# Antibody Fv substitutions against a DUF370 protein

The target is a DUF370 domain-containing protein from a Chloroflexota bacterium.

Target sequence: MVVAQSHNGASELVHVGFGHFLAVDKILALANMSKGTAPIQRLVRDAKKRGNIVDMTTGRKTKTAVITQSGHIVLLAITPEAVAGRVSGRTARESLAEGE

Starting Fv, with heavy (H:) and light (L:) chains each numbered sequentially: VH: QVQLLQSGAELVRPGASVTLSCKASGYTFTSGLIHWVKQTPVRGLDWIGAFLPFDDYPASNQKVKGRAILTADKSSSTAYMELRSLTSEDSAVYYCTRPLTTKPEWVWGTGTTVTVSS VL: DVLMTQTPLSLPVSLGGQASISCRSSQSLLDIDGDNYLEWYLQKPGQSPKLLIYKASNRASGVPDRFSGSGSGTDFTLKISRVETEDLGVYYCFQDLYLPATFGGGTKLEIK

Predicted starting complex, target first:
């Protein structure tokens, strides 16, 4: 799975669905729920027991579970690749803008 | 039924601060984020920022950076926006809004009119 | 910032007529997942904005089928057939794929 690196002082949000955003520097890992394995399913189950599930799917099929620094698991209806692409594209686009 | 009830109209002087509230009901407050939107007749709708309650994480438009402080009180399910160093350009209707978790829709707050006059 | 340019700014129409509103973004709103992250809103006088269309072409719940959205990439259109009095107000296109989220300048739909 793609792991997003967070850094001090970054206060950037990434779009992860209809009106939903995540803080990039709070993301530890992205897990593919379409190919859900027992470890990932266990993490989601445990977070649900603690009340730490955040649903950002808008009622659509869950494709990604985001493991966050706070221990919350965020459920998304977009793929881990889409999230990672938005994070990478944002960084590259910002570098080009600065180089102008 | 998801509802966002905003605080009443504010009349304030230039240079002062104002704090607007947005009380949520009908859903788990920490299950999503709250956006703030400014509206004026001239510029129309402008996104101010958003707050993610589960992370206590604010983000705001660079245009208001340092002047807009976004917070929330989870125990009362209330989001707050403090606007500092007000000018006449801050006179506007301010909305809070959030996406639903069950379908692709927004719930809009009732709006708060802020008038900045000397 | 993604600039959202709407045309026209004012759109007089006859009751029962058709309206067409254009929105152009300064960068593509077509994402890697194949969806266009463009929304249309209507704000009636004295009310908050109400979502009409999301992902360029999907009608929000309760929105009549006389509203249709189309377009891809940087060019989008909202069409309203058989305009009724409850359709009057200001229409906005909106994107939040890239922050800061940005709105178009608005199109006021009015009866001529």
């Amino acid at each position: 799975m793609v792991v997003a690196q967070s850094h001090n002082g970054a206060s950037e949000l990434v779009h992860v669905g209809f009106g939903h955003f995540l803080a990039v520097d709070k993301i530890l890992a992205l897990a593919n729920m379409s190919k859900g394995t027992a470890p990932i399913q266990r993490l989601v189950r445990d977070a649900k027991k603690r009340g730490n599930i955040v649903d950002m799917t808008t009622g659509r099929k869950t494709k990604t579970a985001v493991i966050t620094q706070s221990g919350h698991i965020v459920l998304l209806a977009i793929t881990p690749e889409a999230v990672a692409g938005r994070v990478s594209g944002r960084t590259a686009r910002e570098s080009l803008a600065e180089g102008e | 039924q998801v509802q966002l009830l905003q605080s009443g109209a504010e009349l304030v002087r230039p240079g002062a601060s104002v704090t607007l509230s947005c009380k949520a009901s009908g859903y788990t407050f920490t299950s999503g984020l709250i956006h703030w939107v400014k509206q004026t007749p001239v510029r129309g709708l402008d996104w101010i920022g958003a707050f993610l309650p589960f992370d206590d994480y604010p983000a705001s438009n660079q245009k208001v950076k340092g002047r807009a402080i976004l917070t929330a009180d989870k125990s009362s399910s209330t989001a707050y926006m403090e606007l500092r160093s007000l000018t006449s350009e801050d006179s506007a209707v301010y909305y809070c809004t959030r996406p639903l978790t069950t379908k692709p829709e927004w719930v809009w707050g009732t709006g708060t009119t802020v008038t900045v006059s000397s | 910032d993604v600039l959202m340019t709407q045309t026209p700014l004012s759109l007089p129409v006859s009751l029962g007529g058709q309206a067409s509103i254009s929105c152009r973004s300064s960068q593509s709103l077509l994402d890697i997942d194949g969806d266009n992250y463009l929304e249309w809103y209507l704000q009636k006088p004295g009310q908050s904005p109400k979502l009409l269309i999301y992902k360029a072409s999907n009608r929000a719940s309760g929105v009549p089928d006389r509203f249709s959205g189309s377009g891809s990439g940087t060019d989008f259109t909202l069409k309203i057939s058989r305009v009724e009095t409850e359709d009057l107000g200001v229409y906005y296109c909106f994107q939040d794929l890239y922050l800061p989220a940005t709105f178009g300048g608005g199109t006021k739909l009015e009866i001529k």

All structures and binding outcomes here are computational predictions, and none has been measured.

## The CDR3 loops

Candidate 1 pairs H:T102N with L:L97N. In the starting design, which serves as the reference, H:T102 grazes target T58 and G59, and L:L97 rests against target H15 and R86. Grafting the pair onto the reference greatly loosens its predicted grip. No reliable pose emerges. Trading leucine for a polar amide may cost nonpolar packing, but either substitution could be responsible.

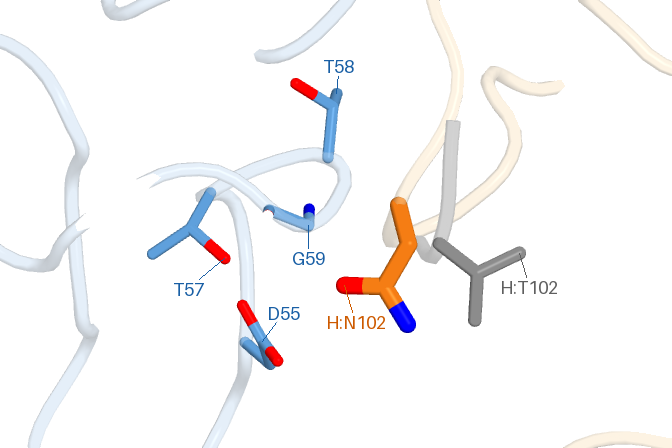
H:T102N laid onto the earlier pose, with the old side chain gray, the new one orange, and target D55, T57, T58 and G59 blue. The close-ups each come from a single predicted structure, whose polar contacts are dashed; the discussion ignores those that don't recur across predictions.

Candidate 2 combines H:K103Y and L:Y98K, at positions that only brush target T58 and R93, respectively. In this variant, the binder's modelled hold is far weaker, and its placement is uncertain. A lysine near target R93 may bring charge repulsion, though its effect is not isolated.

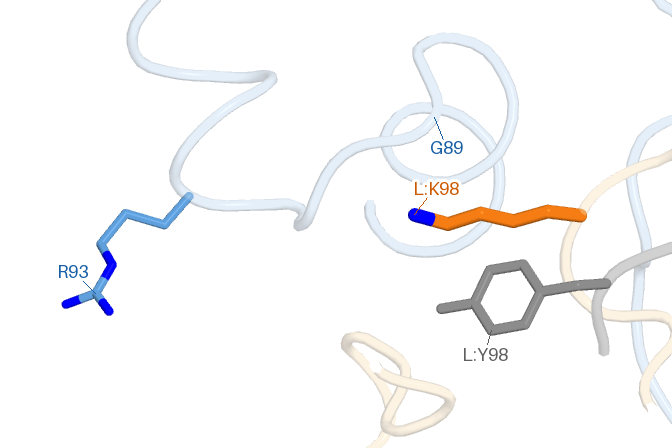
L:Y98K with target G89 and R93.

Candidate 3 carries H:T101N and H:E105D. H:T101 makes backbone-to-backbone hydrogen bonds with target T58 and G59, while H:E105 skims target F18. Against the reference, its predicted binding is better, so both substitutions are carried forward. H:N101 keeps the bond to target T58, loses that to G59 and gains one to the backbone of target D55. H:D105 remains marginal. Elsewhere, H:F54 exchanges target M56 for T68, H:L33 leaves target H20, and L:E39 leaves target F18. Asparagine's longer polar reach plausibly suits the exposed target backbone, although the gain belongs to the pair.

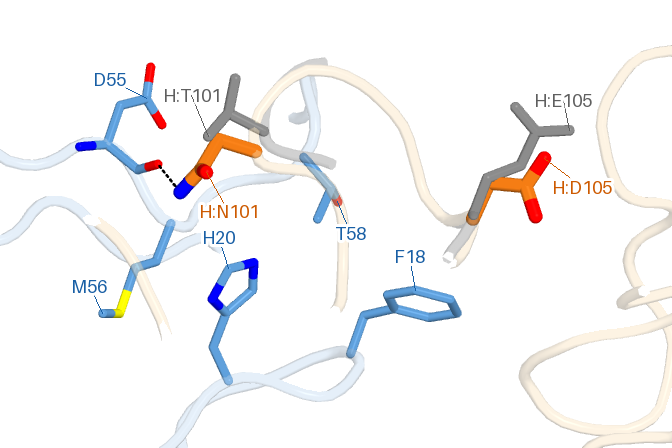
H:T101N and H:E105D with target F18, H20, D55, M56 and T58.

Candidate 4 introduces H:P99Y and H:L100Y. H:P99 lies against target F18, G19 and H20, and the H:L100 backbone hydrogen-bonds to that histidine. Adding the two tyrosines sharply weakens the predicted grip, leaving no dependable pose. Two large rings may crowd this target turn, and removing proline may also relax the shape of CDR-H3.

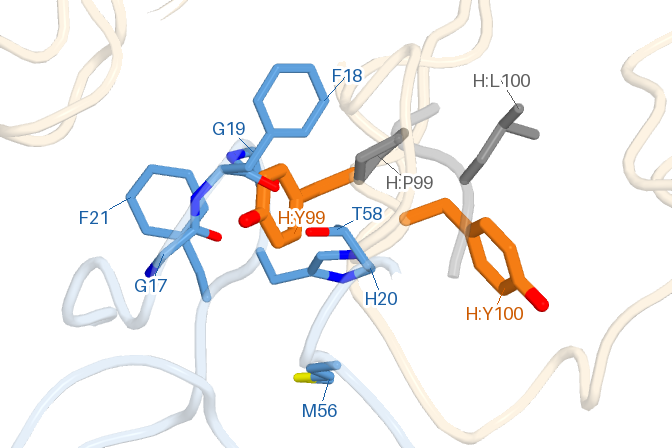
H:P99Y and H:L100Y laid onto the earlier pose, near target F18, G19, H20 and F21.

## In and around the CDR1 and CDR2 loops

Candidate 5 joins H:A59P to the framework substitution L:Y54N. H:A59 contacts target L13, while L:Y54 leans on target F18 and hydrogen-bonds to R60. This variant's computed hold is weaker. The pose shifts, H:P59 has no stable contact, and H:Y57 loses target S11 and E12. L:N54 still meets target F18 but not R60. Asparagine may be too short to span both, and proline may distort CDR-H2.

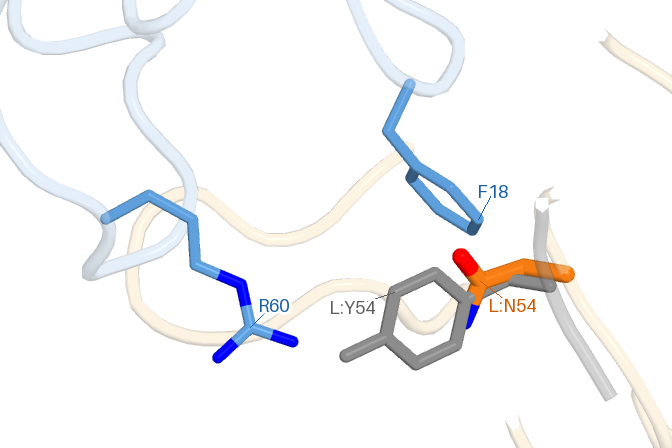
L:Y54N with target F18 and R60.

Candidate 6 makes H:D55K and L:I32N. H:D55 sits against target K26, and L:I32 against target A82 on a helix. Compared with the reference, binding is predicted to be far worse. The complex has no trustworthy arrangement. Placing lysine beside lysine is a likely penalty, as is making a small hydrophobic contact polar.

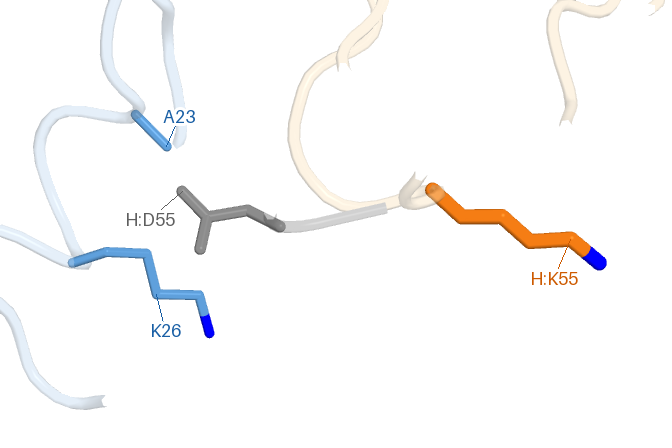
H:D55K laid onto the earlier pose, beside target A23 and K26.

Candidate 7 brings H:L33I in CDR-H1 together with H:K103I in CDR-H3. H:L33 contacts target F21, and H:K103 just reaches target T58. Grafting them on improves the predicted grip, and this candidate becomes the reference. Each isoleucine keeps its predecessor's contact, so the contacts do not explain the gain. Beta-branched side chains might help hold the loops in a suitable shape.

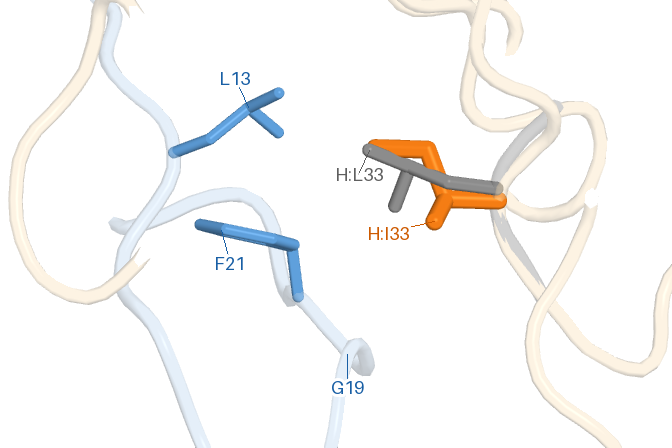
H:L33I with target L13, G19 and F21.

## CDR-L3 and nearby heavy-chain positions

Candidate 8 consists of H:R98F and L:L99E. H:R98 lightly touches target H20, while L:L99 covers target L13 and F21. Here the expected hold is much weaker, with no credible pose. Burying a carboxylate against those hydrophobic residues is probably costly, and the arginine may also have a structural role at the base of CDR-H3.

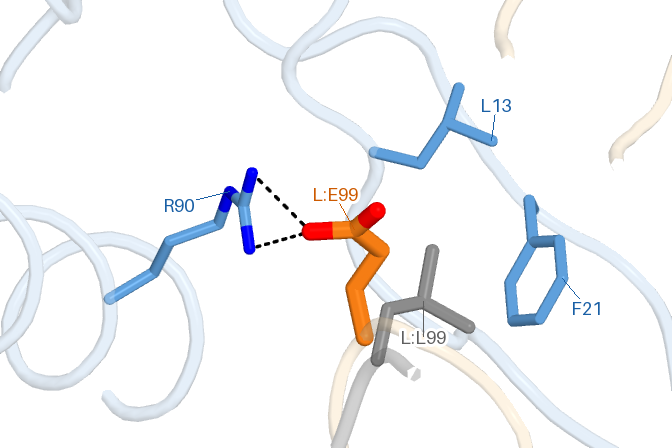
L:L99E with target L13, F21 and R90.

Candidate 9 pairs H:L52P with L:L97H. H:L52 meets target L22, and L:L97 lies against target H15 and R86. Set against the reference, its computed binding is far worse. H:P52 makes no lasting contact, and L:H97 only grazes the leucine's partners. H:D55 loses target K26 and H:Y57 loses target E12, although contacts form elsewhere with target F18, G19 and H20. Proline plausibly disturbs CDR-H2, but the histidine may contribute too.

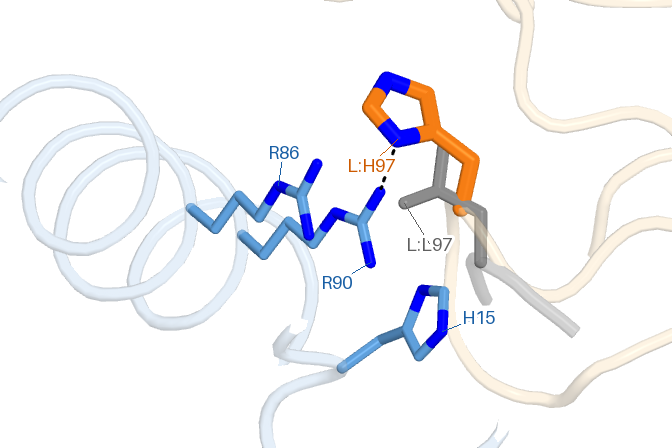
L:L97H with target H15, R86 and R90.

Candidate 10 combines H:H35Y and L:L97I. H:H35 contacts target F21, and L:L97 again starts against target H15 and R86. The pair leaves the predicted grip about unchanged, and the reference stays. H:Y35 retains target F21, while L:I97 merely brushes target H15 and R90. H:D55 gains a hydrogen bond to the target A23 backbone, and L:Y98 settles against target R90. These gains may offset the looser packing, or an aliphatic residue at L:97 may simply be sufficient.

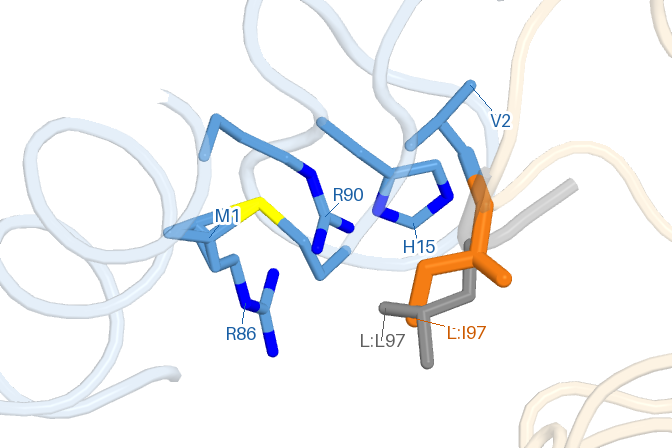
L:L97I with target M1, V2, H15, R86 and R90.

## The CDR-H2 and CDR-L1 edges

Candidate 11 carries H:A59Y and L:Q27Y. H:A59 touches target L13, and L:Q27 hydrogen-bonds to target R93. The modelled hold is essentially the same, so neither is kept. H:Y59 still contacts target L13, and L:Y27 lies against R93 in place of the hydrogen bond. Both sites appear to have room for a ring, with no net benefit.

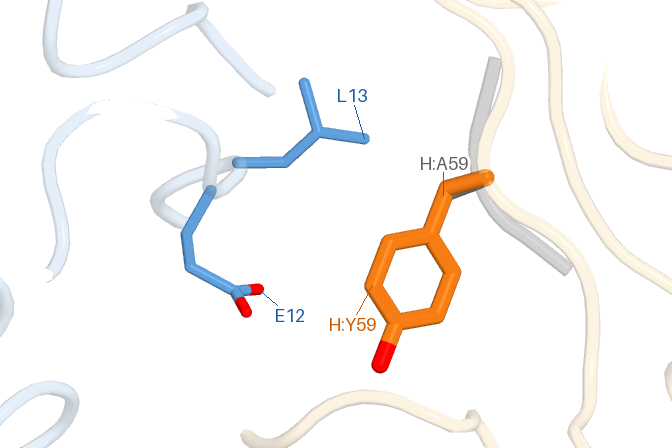
H:A59Y with target E12 and L13.

Candidate 12 introduces H:Y57Q and L:Q27W. H:Y57 contacts target S11, E12, L13 and A23, hydrogen-bonding to the backbone of the first two, while L:Q27 bonds to target R93. Predicted binding is roughly equivalent to that of the reference, which is retained. The pose shifts, and H:Q57 replaces the tyrosine's contacts with a hydrogen bond to target K26, which H:D55 no longer touches. L:W27 finds no steady partner. That so much changes at little cost suggests these edges are adaptable.

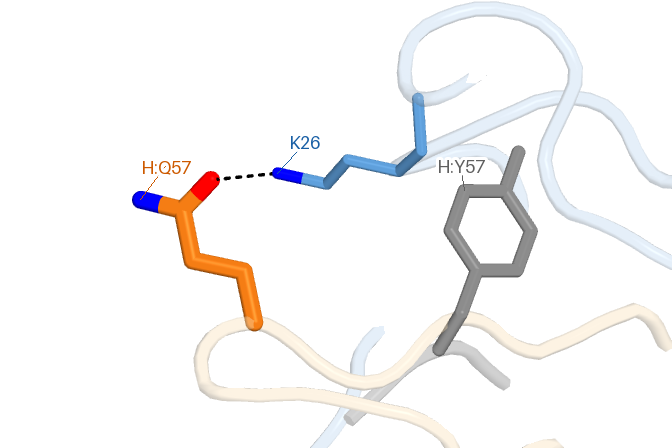
H:Y57Q beside target K26, with the old binder laid onto the new pose.

## CDR-H3 and the hydrophobic strand contacts

Candidate 13 makes H:I103Y and H:P104N. H:I103 skims target T58, and H:P104 rests on target F18 and T58. Grafting these on loosens the predicted grip. H:Y103 stays peripheral, while H:N104 keeps target F18 and hydrogen-bonds to T58. H:L52 and H:F54 gain packing, and H:Y57 loses its bond to target E12. The contacts alone do not clearly explain the decline, but losing proline's rigidity may outweigh the additions.

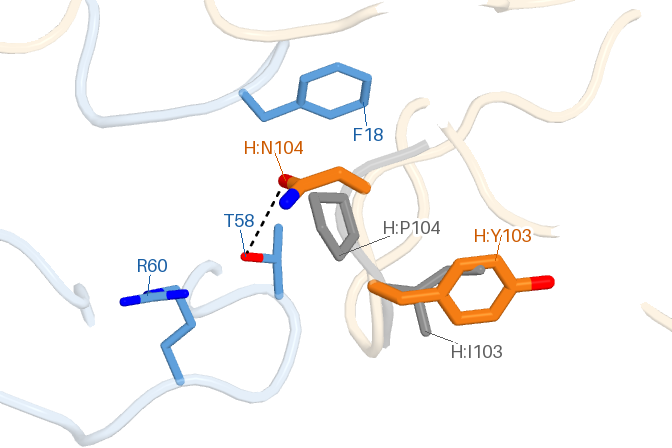
H:P104N and H:I103Y with target F18, T58 and R60.

Candidate 14 couples H:L52P with H:R98N. H:L52 sits on target L22, and H:R98 is at the fringe of target H20. This variant's computed hold is far weaker, and no pose is convincing. Both candidates containing H:P52 fare very poorly, consistent with a distorted CDR-H2. So do both that replace H:R98, however, which leaves the cause unresolved.

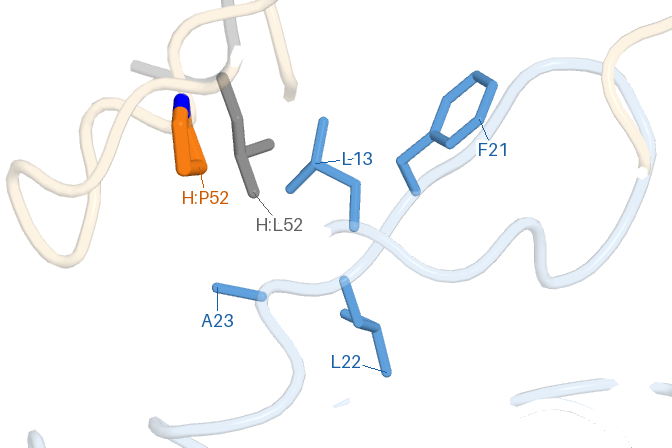
H:L52P with target L13, F21, L22 and A23.

Candidate 15 restores two starting residues through H:N101T and H:I103K. H:N101 bonds to the backbone of target D55 and T58, and H:I103 grazes T58. Relative to the reference, predicted binding is worse. H:T101 bonds to the backbone of target T58 and G59, but touches D55 without a hydrogen bond. H:K103 remains marginal. H:P104 loses target T58, while contacts from H:F54 to target M56 and L:E39 to target F18 return. Because H:I33 and H:D105 are still present, H:N101, H:I103 or both appear to matter, perhaps through the bond to target D55.

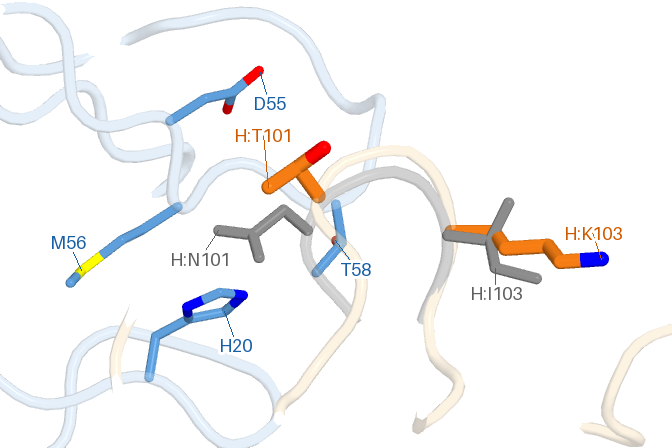
H:N101T and H:I103K with target H20, D55, M56 and T58.

Candidate 16 pairs H:N101E with L:L99E. H:N101 engages the target backbone at D55 and T58, and L:L99 covers target L13 and F21. Adding the two glutamates greatly loosens the expected grip, and the binder cannot be placed reliably. The result echoes candidate 8, again suggesting that charge at L:99 is unfavorable. Glutamate also lacks asparagine's side-chain hydrogen-bond donor and may be repelled by target D55.

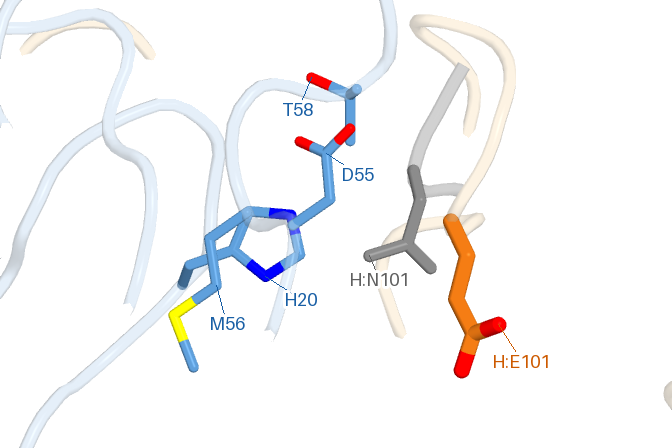
H:N101E with target H20, D55, M56 and T58.

## The whole interface

The overall best is candidate 7, which carries H:L33I, H:T101N, H:K103I and H:E105D with an unchanged light chain. Its predicted binding is far better than that of the starting design, and its interface is modelled with confidence.

Final sequence: VH: QVQLLQSGAELVRPGASVTLSCKASGYTFTSGIIHWVKQTPVRGLDWIGAFLPFDDYPASNQKVKGRAILTADKSSSTAYMELRSLTSEDSAVYYCTRPLNTIPDWVWGTGTTVTVSS VL: DVLMTQTPLSLPVSLGGQASISCRSSQSLLDIDGDNYLEWYLQKPGQSPKLLIYKASNRASGVPDRFSGSGSGTDFTLKISRVETEDLGVYYCFQDLYLPATFGGGTKLEIK

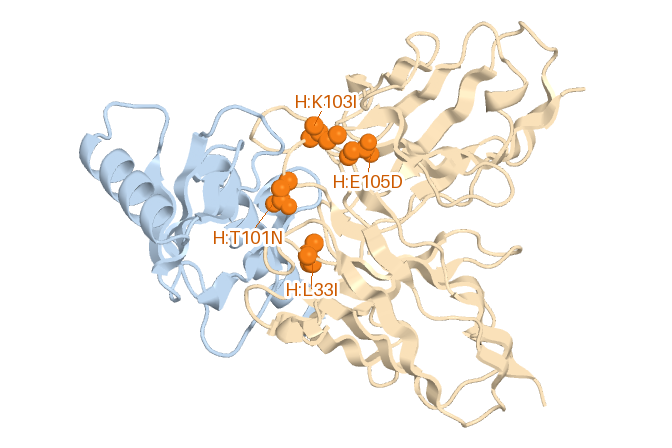
The whole final complex, with the target pale blue, the binder pale orange and side chains that differ from the start as orange spheres.

The predictions favor a largely nonpolar cover for the target's strands: H:I33 on target F21, L:L99 on target L13 and F21, H:L52 on target L22, and H:F54 among target V54, T68, H72 and V74. Target F18 is surrounded by prolines H:P99 and H:P104, aromatics H:W106 and L:Y54, and L:L51. An aliphatic residue suits L:97, near target H15.

Around this core, they favor matched polar groups. Asparagine at H:101, which reaches the target D55 backbone, is preferred together with isoleucine at H:103. The acids L:D31 and L:D33 form modelled salt bridges to target R86, with hydrogen bonds from L:Y37 to that arginine and from L:D96 to target H15, although no candidate tests these four. H:35, H:57, H:59 and L:27 each tolerate an alternative without a net predicted gain.

Since every candidate changes two residues, the cautions are inferences from pairs. The predictions favor avoiding charge at L:99, polar residues at L:97, lysine facing target K26 or R93, and new prolines in CDR-H2, while preserving H:R98 and the existing CDR-H3 prolines.